# An antibody Fv against ribonuclease VapC

A tyrosine at the end of a helix, surrounded by leucines, marks the binding site on ribonuclease VapC from Hyphomicrobiales. Arginines lie along the same helix, and a glutamate-rich loop runs nearby. Every structure and outcome described here is a computational prediction, and none has been measured.

Target sequence: MIDASALLAILLEEPEARNVRGRIASADGPFTSPLAIYETVARLVRLYGMSPQQADAIVRALLKEYGAKIVDVDDTITPHALDALDRYGRGRHPARLNFGDCFAYACARAHDAPLIYKGDDFAKTDLA

Starting Fv: VH: QVQLQQPGAELVKPGASVKVSCKASGYDITDLIIYWVKQRPGQGLEWIGRINPYNGNTNYNQKFKGKATLTVDKSSSTAYMQLSSLTSEDSAVYYCAIEFFSDLRPMEYWGQGTSVTVSS VL: DIVMTQSQKFMSTSVGDRVSVTCKASQNVDSYLAWYQQKPGQSPKALIYSASSRQSGVPDRFTGSGSGTDFTLTISNVQSEDLAEYFCQQYDNLPLTFGAGTKLELK

Computed backbone of the complex, before any changes:
Amino acid sequence: MIDASALLAILLEEPEARNVRGRIASADGPFTSPLAIYETVARLVRLYGMSPQQADAIVRALLKEYGAKIVDVDDTITPHALDALDRYGRGRHPARLNFGDCFAYACARAHDAPLIYKGDDFAKTDLA
Amino acid sequence: QVQLQQPGAELVKPGASVKVSCKASGYDITDLIIYWVKQRPGQGLEWIGRINPYNGNTNYNQKFKGKATLTVDKSSSTAYMQLSSLTSEDSAVYYCAIEFFSDLRPMEYWGQGTSVTVSS
Amino acid sequence: DIVMTQSQKFMSTSVGDRVSVTCKASQNVDSYLAWYQQKPGQSPKALIYSASSRQSGVPDRFTGSGSGTDFTLTISNVQSEDLAEYFCQQYDNLPLTFGAGTKLELK
């Protein structure tokens, strides 16, 4: 499961970009969610003032480069997201997962897949 | 190669307005994000705002709200910054700078600047 | 507003030297930092983006480093054409803000 932080690390040429590219390239069946796409797009809009449509095209070109699939966020994800909130949510745990983080975690758990991320968001979770 | 053309100088009176142009050559202006920057003599750089010609959306530095207005004419591939109610503090060099939105790099290329002088 | 501080306004150097220009942000800006070079009578030229990535055509002797709040532009083997003013700029949050600049002068 590719988190928004990993997509941004690659797109923005962050120091972690090489590590993240390697992790995606070695993944068997890489995938992301519509929520991760949204978060990535929103960050590009804020940083660069581009339209959401311009940012979406950039993000989708990157996903296509890696052959990454986009999985649906349906109600089978909900129990995993609520579990993430209970265990790691803001005000409950030092990990302080926000809404998007809980769903990135949940998508990884629901598909029994590793979470590909950059930074501290998930470092204190069992998917670190 | 993108070329940004700005007028070299503008002489204007206090209280008037001036409209500084920035013409982008060699590319579709809707592929760009356009930034405006002020530099007073011997001083640093101040970001005024940016405009996305694709949809007309703007972001302004709050310090320049009411002072600067950013617009684009897509048909002429020209961005404009209008400065209103000019005072001596508005005397500066004004740069347009661009990024190609797909490059994800702010202010990649800069115009030569327009020297605005506010004088009675 | 994020204040960008370049503590040295002037730095003296000689051709062939190694010089480091520092920049400090008043809050964490991750790696969203750019460096610009400006020669007298010219517009700024983009040198570095994402704290450490060189713009196309920028010589290898220009190296950006740092993240968070502390950033450095290092010029190895200084050339006479490198004598200019250098500005850092954060683009993590609006308003976009610049450092006051560091002028690199010949001894």

Antibody residues carry the prefix VH or VL and are numbered sequentially along each chain. Residues without a prefix belong to the target. Each design is built on, and compared with, the best one so far, called the template.

In the starting model, VH E99, VH L104 and VL Y91 gather around the tyrosine, Y48. VH F101 lies across M50, Q54 and I58, while VL D30 and VL D92 form salt bridges with R43.

## Design 1: VH T30V and VH Y54D

Combining VH T30V in CDR-H1 with VH Y54D in CDR-H2 underperforms in silico, and the template is retained. In the template, the backbone of VH T30 hydrogen-bonds to Q54, and the ring of VH Y54 rests against S51 and Q54. Valine keeps that backbone but lacks the hydroxyl, while aspartate covers much less surface than tyrosine. The new complex cannot be modelled reliably, so neither replacement can be singled out.

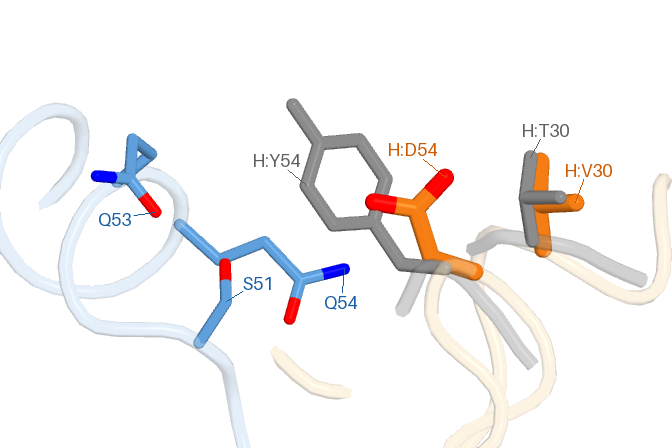
VH Y54D and VH T30V near S51, Q53 and Q54, with old side chains in gray, new ones in orange and target residues in blue. Only one of the repeated predictions is pictured each time, with dashes for its possible hydrogen bonds; only those that persist from model to model count as bonds in the text.

## Design 2: VL S31Y and VL Y32Q

The neighboring CDR-L1 replacements VL S31Y and VL Y32Q are together expected to help, and this design becomes the template. VL S31 only grazes E14 and P15. Tyrosine is long enough to lie along E14, P15 and E16 and to hydrogen-bond to E16.

Next door, the old VL Y32 touches L12, R43 and L47 and hydrogen-bonds to E14 and R43, whereas glutamine keeps only the L47 contact in this model. VL D30 gains a salt bridge with K118 but comes close to the like-charged E14, and VH L104 loses touch with L12. Better coverage of the acidic loop plausibly outweighs these costs, although the credit belongs to the pair.

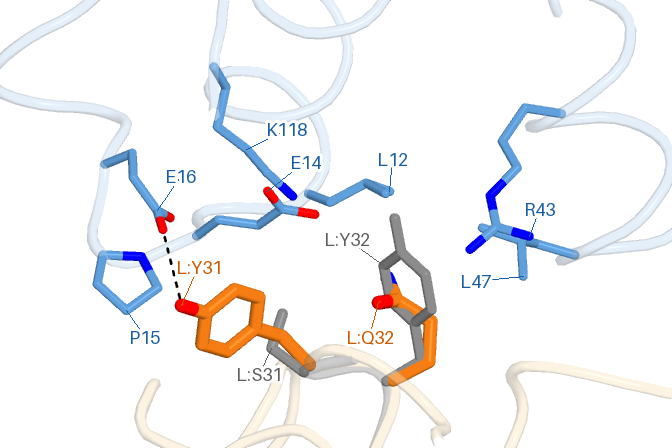
VL S31Y and VL Y32Q among L12, E14, P15, E16, R43, L47 and K118.

## Design 3: VH L104F

With VH L104F in CDR-H3, the design underperforms in silico and is set aside. Leucine nestles against L11, L44 and Y48, and its backbone hydrogen-bonds to Y48. Phenylalanine additionally reaches L12, M50 and I58, but the hydrogen bond disappears. So do the contacts of VH I33 with M50, VL Y49 with E13 and VL S50 with the L12 backbone. In this template, the larger ring seems to gain local contact at the expense of the surrounding fit.

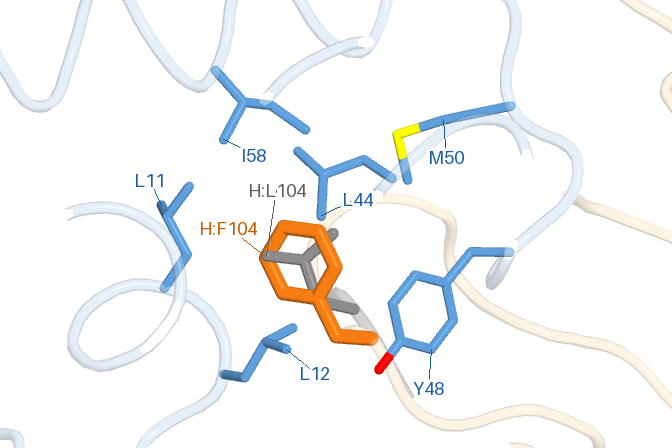
VH L104F beside L11, L12, L44, Y48, M50 and I58.

## Design 4: VH Y35R and VH F101Y

Pairing VH Y35R in CDR-H1 with VH F101Y in CDR-H3 is expected to hurt greatly, so the template stands. VH Y35 sits at the fringe of Y48, and VH F101 covers M50, Q54 and I58. The replacements bring a charge and a hydroxyl to largely nonpolar surroundings, where either could be costly to bury. With no dependable pose for the variant, that remains an inference.

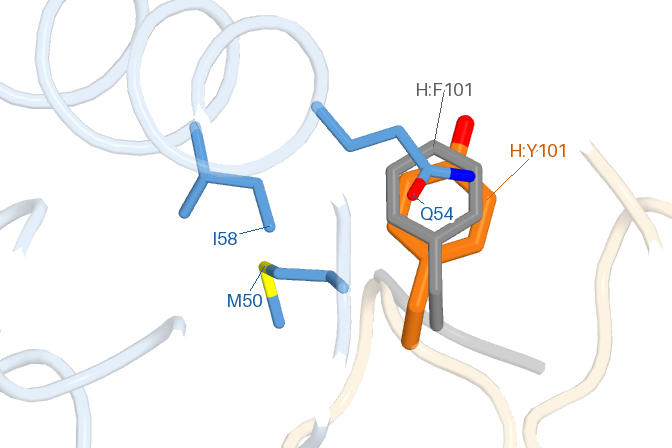
VH F101Y with M50, Q54 and I58.

## Design 5: VH Y54E and VH E99L

A design carrying VH Y54E in CDR-H2 and VH E99L in CDR-H3 outperforms the template in silico and takes its place. VH E54 keeps the tyrosine's contact with Q54 and hydrogen-bonds to S51. VH L99 lies against Y48 as the glutamate did, but an uncharged, nonpolar side chain is probably a better partner for the ring. Elsewhere, hydrogen bonds form between VL Q32 and E14 and between VL S53 and the E13 backbone.

The two effects cannot be separated. Still, VH position 54 accepts an acid here, so negative charge alone is unlikely to explain Design 1.

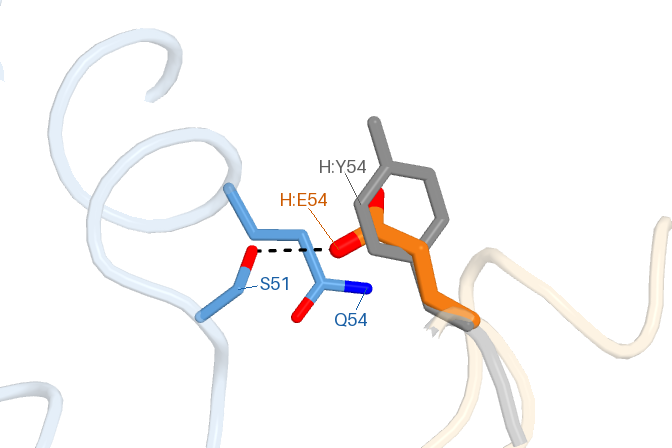
VH Y54E next to S51 and Q54.

## Design 6: VH R105W and VL S50G

Introducing VH R105W in CDR-H3 and VL S50G in CDR-L2 makes the design underperform by a wide margin in silico, and both are dropped. In the template, VH R105 forms a salt bridge with E13, and VL S50 hydrogen-bonds to the L12 backbone. Tryptophan has no positive charge and glycine no hydroxyl, so the pair probably loosens the hold on this stretch of the target. The prediction yields no trustworthy pose to confirm it.

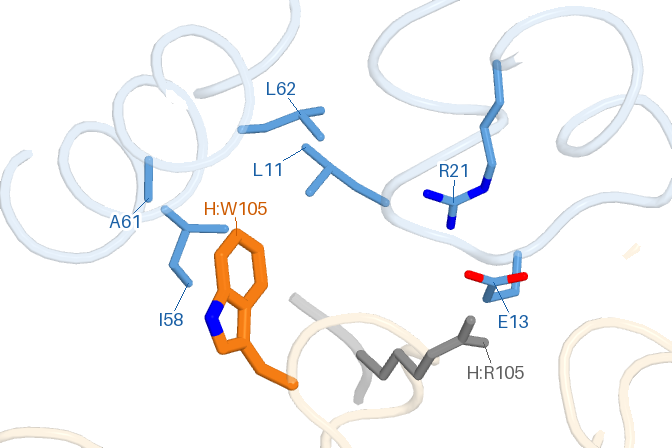
VH R105W, drawn with L11, E13, R21, I58, A61 and L62.

## Design 7: VH R50D and VL Y49F

VH R50D in CDR-H2, together with the framework replacement VL Y49F, is expected to hurt severely and is not adopted. VH R50 hydrogen-bonds to the backbone of R46 and L47 at the helix end, where exposed carbonyls favor a positive donor. Aspartate is shorter and oppositely charged. VL Y49 lies against E13, and phenylalanine removes its hydroxyl. Charge reversal is the more drastic change, but the variant's pose is too uncertain to apportion the effect.

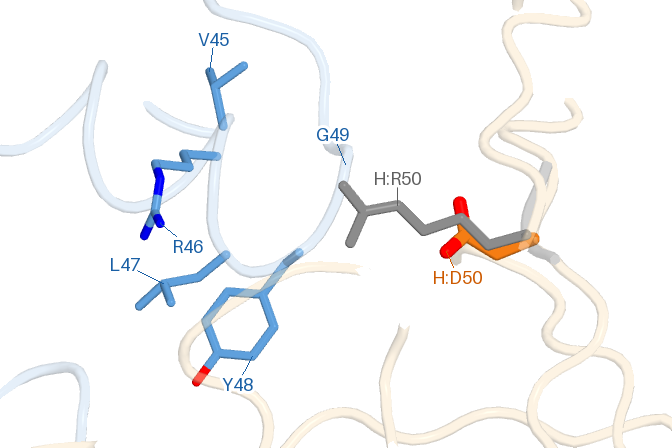
VH R50D, with the variant laid onto the earlier pose, beside V45, R46, L47, Y48 and G49.

## Design 8: VH L104F

On the current template, VH L104F is expected to make little difference, and leucine stays. In this comparison the leucine is modelled against A61 and L62, away from Y48. Phenylalanine keeps those neighbors and adds L11 and E65, while VL Y31 loses contact with E16 and VL Q32 its hydrogen bond to E14. Gains and losses may cancel. Set beside Design 3, this suggests that a replacement's effect depends on its background, and that the placement of this loop is uncertain.

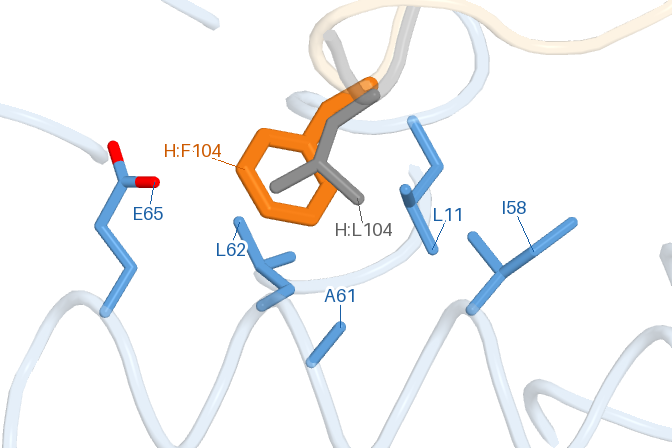
VH L104F among L11, I58, A61, L62 and E65.

## Design 9: VH D103T

The CDR-H3 replacement VH D103T is expected to help, and it passes into the template. Aspartate makes no consistent contact with the target, and threonine merely brushes L11 and E13, so direct contacts do not explain the gain. Removing a negative charge near E13 may relieve repulsion, or threonine may favor a more suitable loop shape.

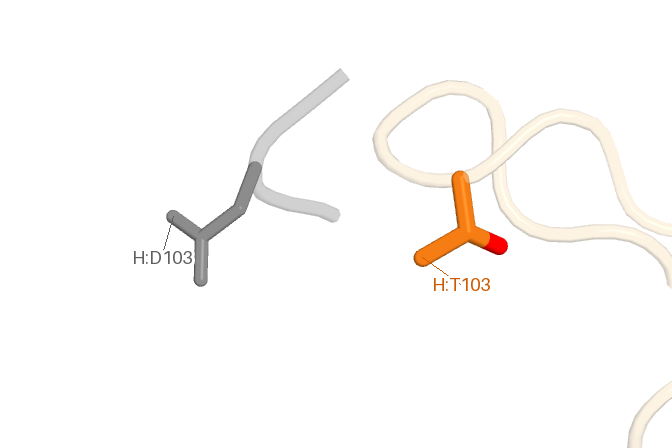
VH D103T, with the old binder laid onto the new pose and no target residue close enough to be drawn.

## Design 10: VL N93E

VL N93E in CDR-L3 performs on a par with the template in silico and is not carried forward. Asparagine hydrogen-bonds to R46. Glutamate could in principle form a salt bridge there, yet it finds no lasting partner. The original hydrogen bond appears to contribute little.

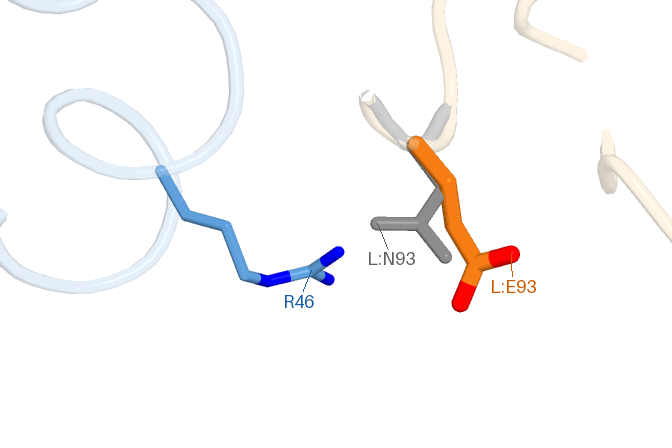
VL N93E near R46.

## Design 11: VH R105G and VL D30G

Placing glycines in CDR-H3 and CDR-L1, as VH R105G and VL D30G, is expected to hurt greatly, and the template is unchanged. The salt bridges from VH R105 to E13 and from VL D30 to K118 both vanish, as does the unfavorable approach of VL D30 to E14. The pose shifts: VH S102 gains a hydrogen bond to the L11 backbone, but VH L99 leaves Y48, and VH F101 leaves M50 and Q54.

Lost charge pairing and added flexibility may both contribute. As in Design 6, removal of VH R105 accompanies a large decline, though again alongside a second replacement.

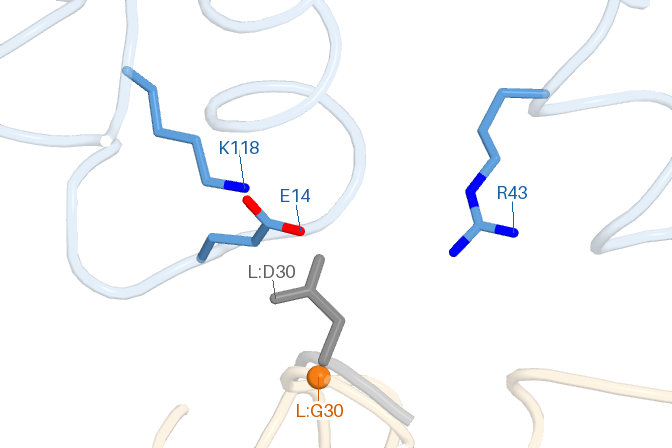
VL D30G with E14, R43 and K118.

## Design 12: VH L104Y and VL Y49N

The combination of VH L104Y and VL Y49N underperforms in silico and is discarded. Here the template's leucine touches L11, Y48 and I58, with its backbone hydrogen bond to Y48 in place. Tyrosine settles instead against A61, L62 and E65, hydrogen-bonding to E65. VL N49 still hydrogen-bonds to E13 but loses the broader contact of the ring.

VH F101 trades Q54 for Y48, and the hydrogen bonds from VL Q32 and VL S53 to the acidic loop break. New contacts, including VH E54 with S51 and VH P106 with E13, apparently fail to compensate.

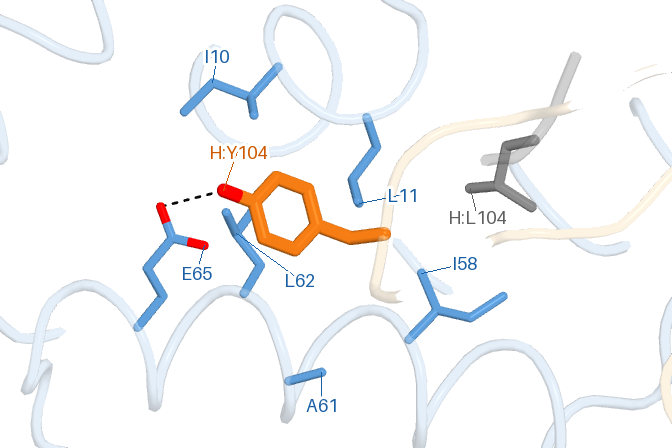
VH L104Y, with the old binder laid onto the new pose, near I10, L11, I58, A61, L62 and E65.

## Design 13: VL Y31N and VL S53D

Together, VL Y31N in CDR-L1 and VL S53D in CDR-L2 are expected to hurt, so neither is kept. Asparagine only skims L12 through P15, giving up the tyrosine's close fit and its hydrogen bond to E16. Aspartate exchanges the serine's hydrogen bond to the E13 backbone for a like-charge encounter with that residue. VH P106 gains contact with Y48, but VH L104 loses L11 and I58, and VL Q32 releases E14. Both replacements plausibly weaken the hold on the acidic loop.

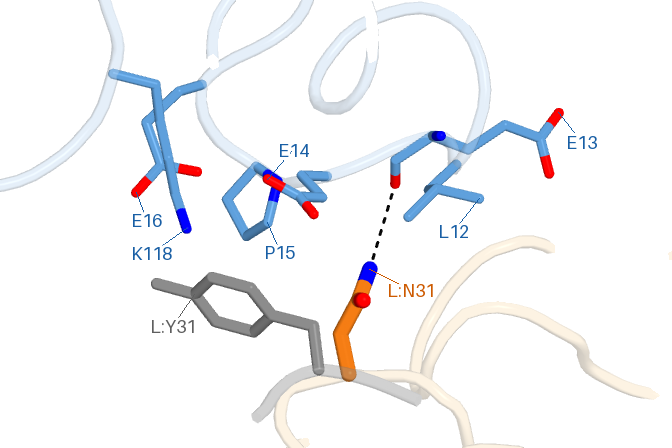
VL Y31N alongside L12, E13, E14, P15, E16 and K118.

## Design 14: VL N93D

VL N93D is expected neither to help nor to hurt appreciably, and the template keeps its asparagine. The hydrogen bond to R46 is lost, and aspartate, like the longer glutamate in Design 10, forms no stable contact. A nearby opposite charge does not guarantee a salt bridge.

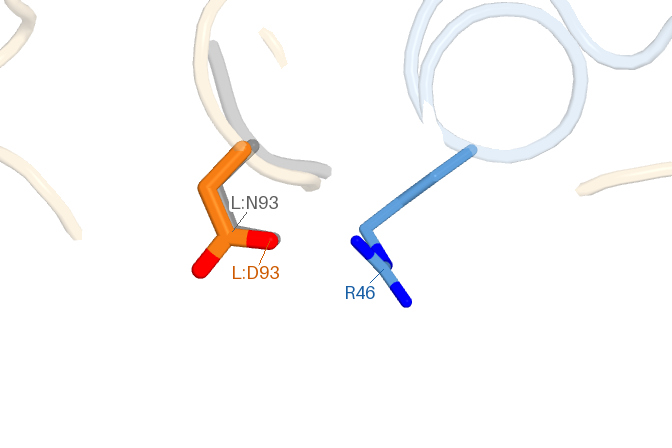
VL N93D near R46.

## What the target wants from a binder

The best design overall is Design 9, which carries VH Y54E, VH E99L, VH D103T, VL S31Y and VL Y32Q. It far outperforms the starting Fv in silico, and its interface is predicted with confidence.

Final Fv: VH: QVQLQQPGAELVKPGASVKVSCKASGYDITDLIIYWVKQRPGQGLEWIGRINPENGNTNYNQKFKGKATLTVDKSSSTAYMQLSSLTSEDSAVYYCAILFFSTLRPMEYWGQGTSVTVSS VL: DIVMTQSQKFMSTSVGDRVSVTCKASQNVDYQLAWYQQKPGQSPKALIYSASSRQSGVPDRFTGSGSGTDFTLTISNVQSEDLAEYFCQQYDNLPLTFGAGTKLELK

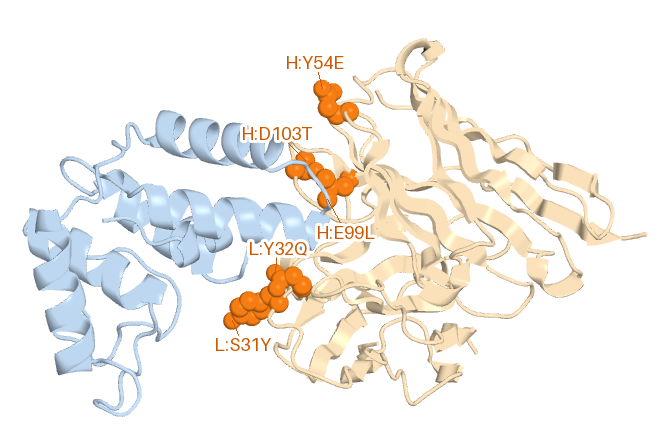
The whole final complex, with the target in pale blue, the binder in pale orange and side chains that differ from the start as orange spheres.

The predictions favor nonpolar side chains around Y48 and the adjoining L11, M50 and I58, supplied by VH L99, VH F101, VH L104 and VL Y91. Leucine is enough at VH position 104, where no design with an aromatic ring improves on it.

Polar contacts frame this center. VH R50 donates hydrogen bonds to the helix end, VH T30 and VH N52 engage Q54, and VL D92 pairs with R43. Along the acidic loop, the models favor a positive charge at VH position 105, tyrosines at VL positions 31 and 49, and neutral hydrogen-bonding side chains at VL positions 32, 50 and 53.

The predictions argue against extra acids near E13, new charged or polar groups in the nonpolar center, and removal of VH R50 or VH R105, although most of this evidence comes from paired replacements. At VL position 93, an acid offers no predicted advantage over asparagine.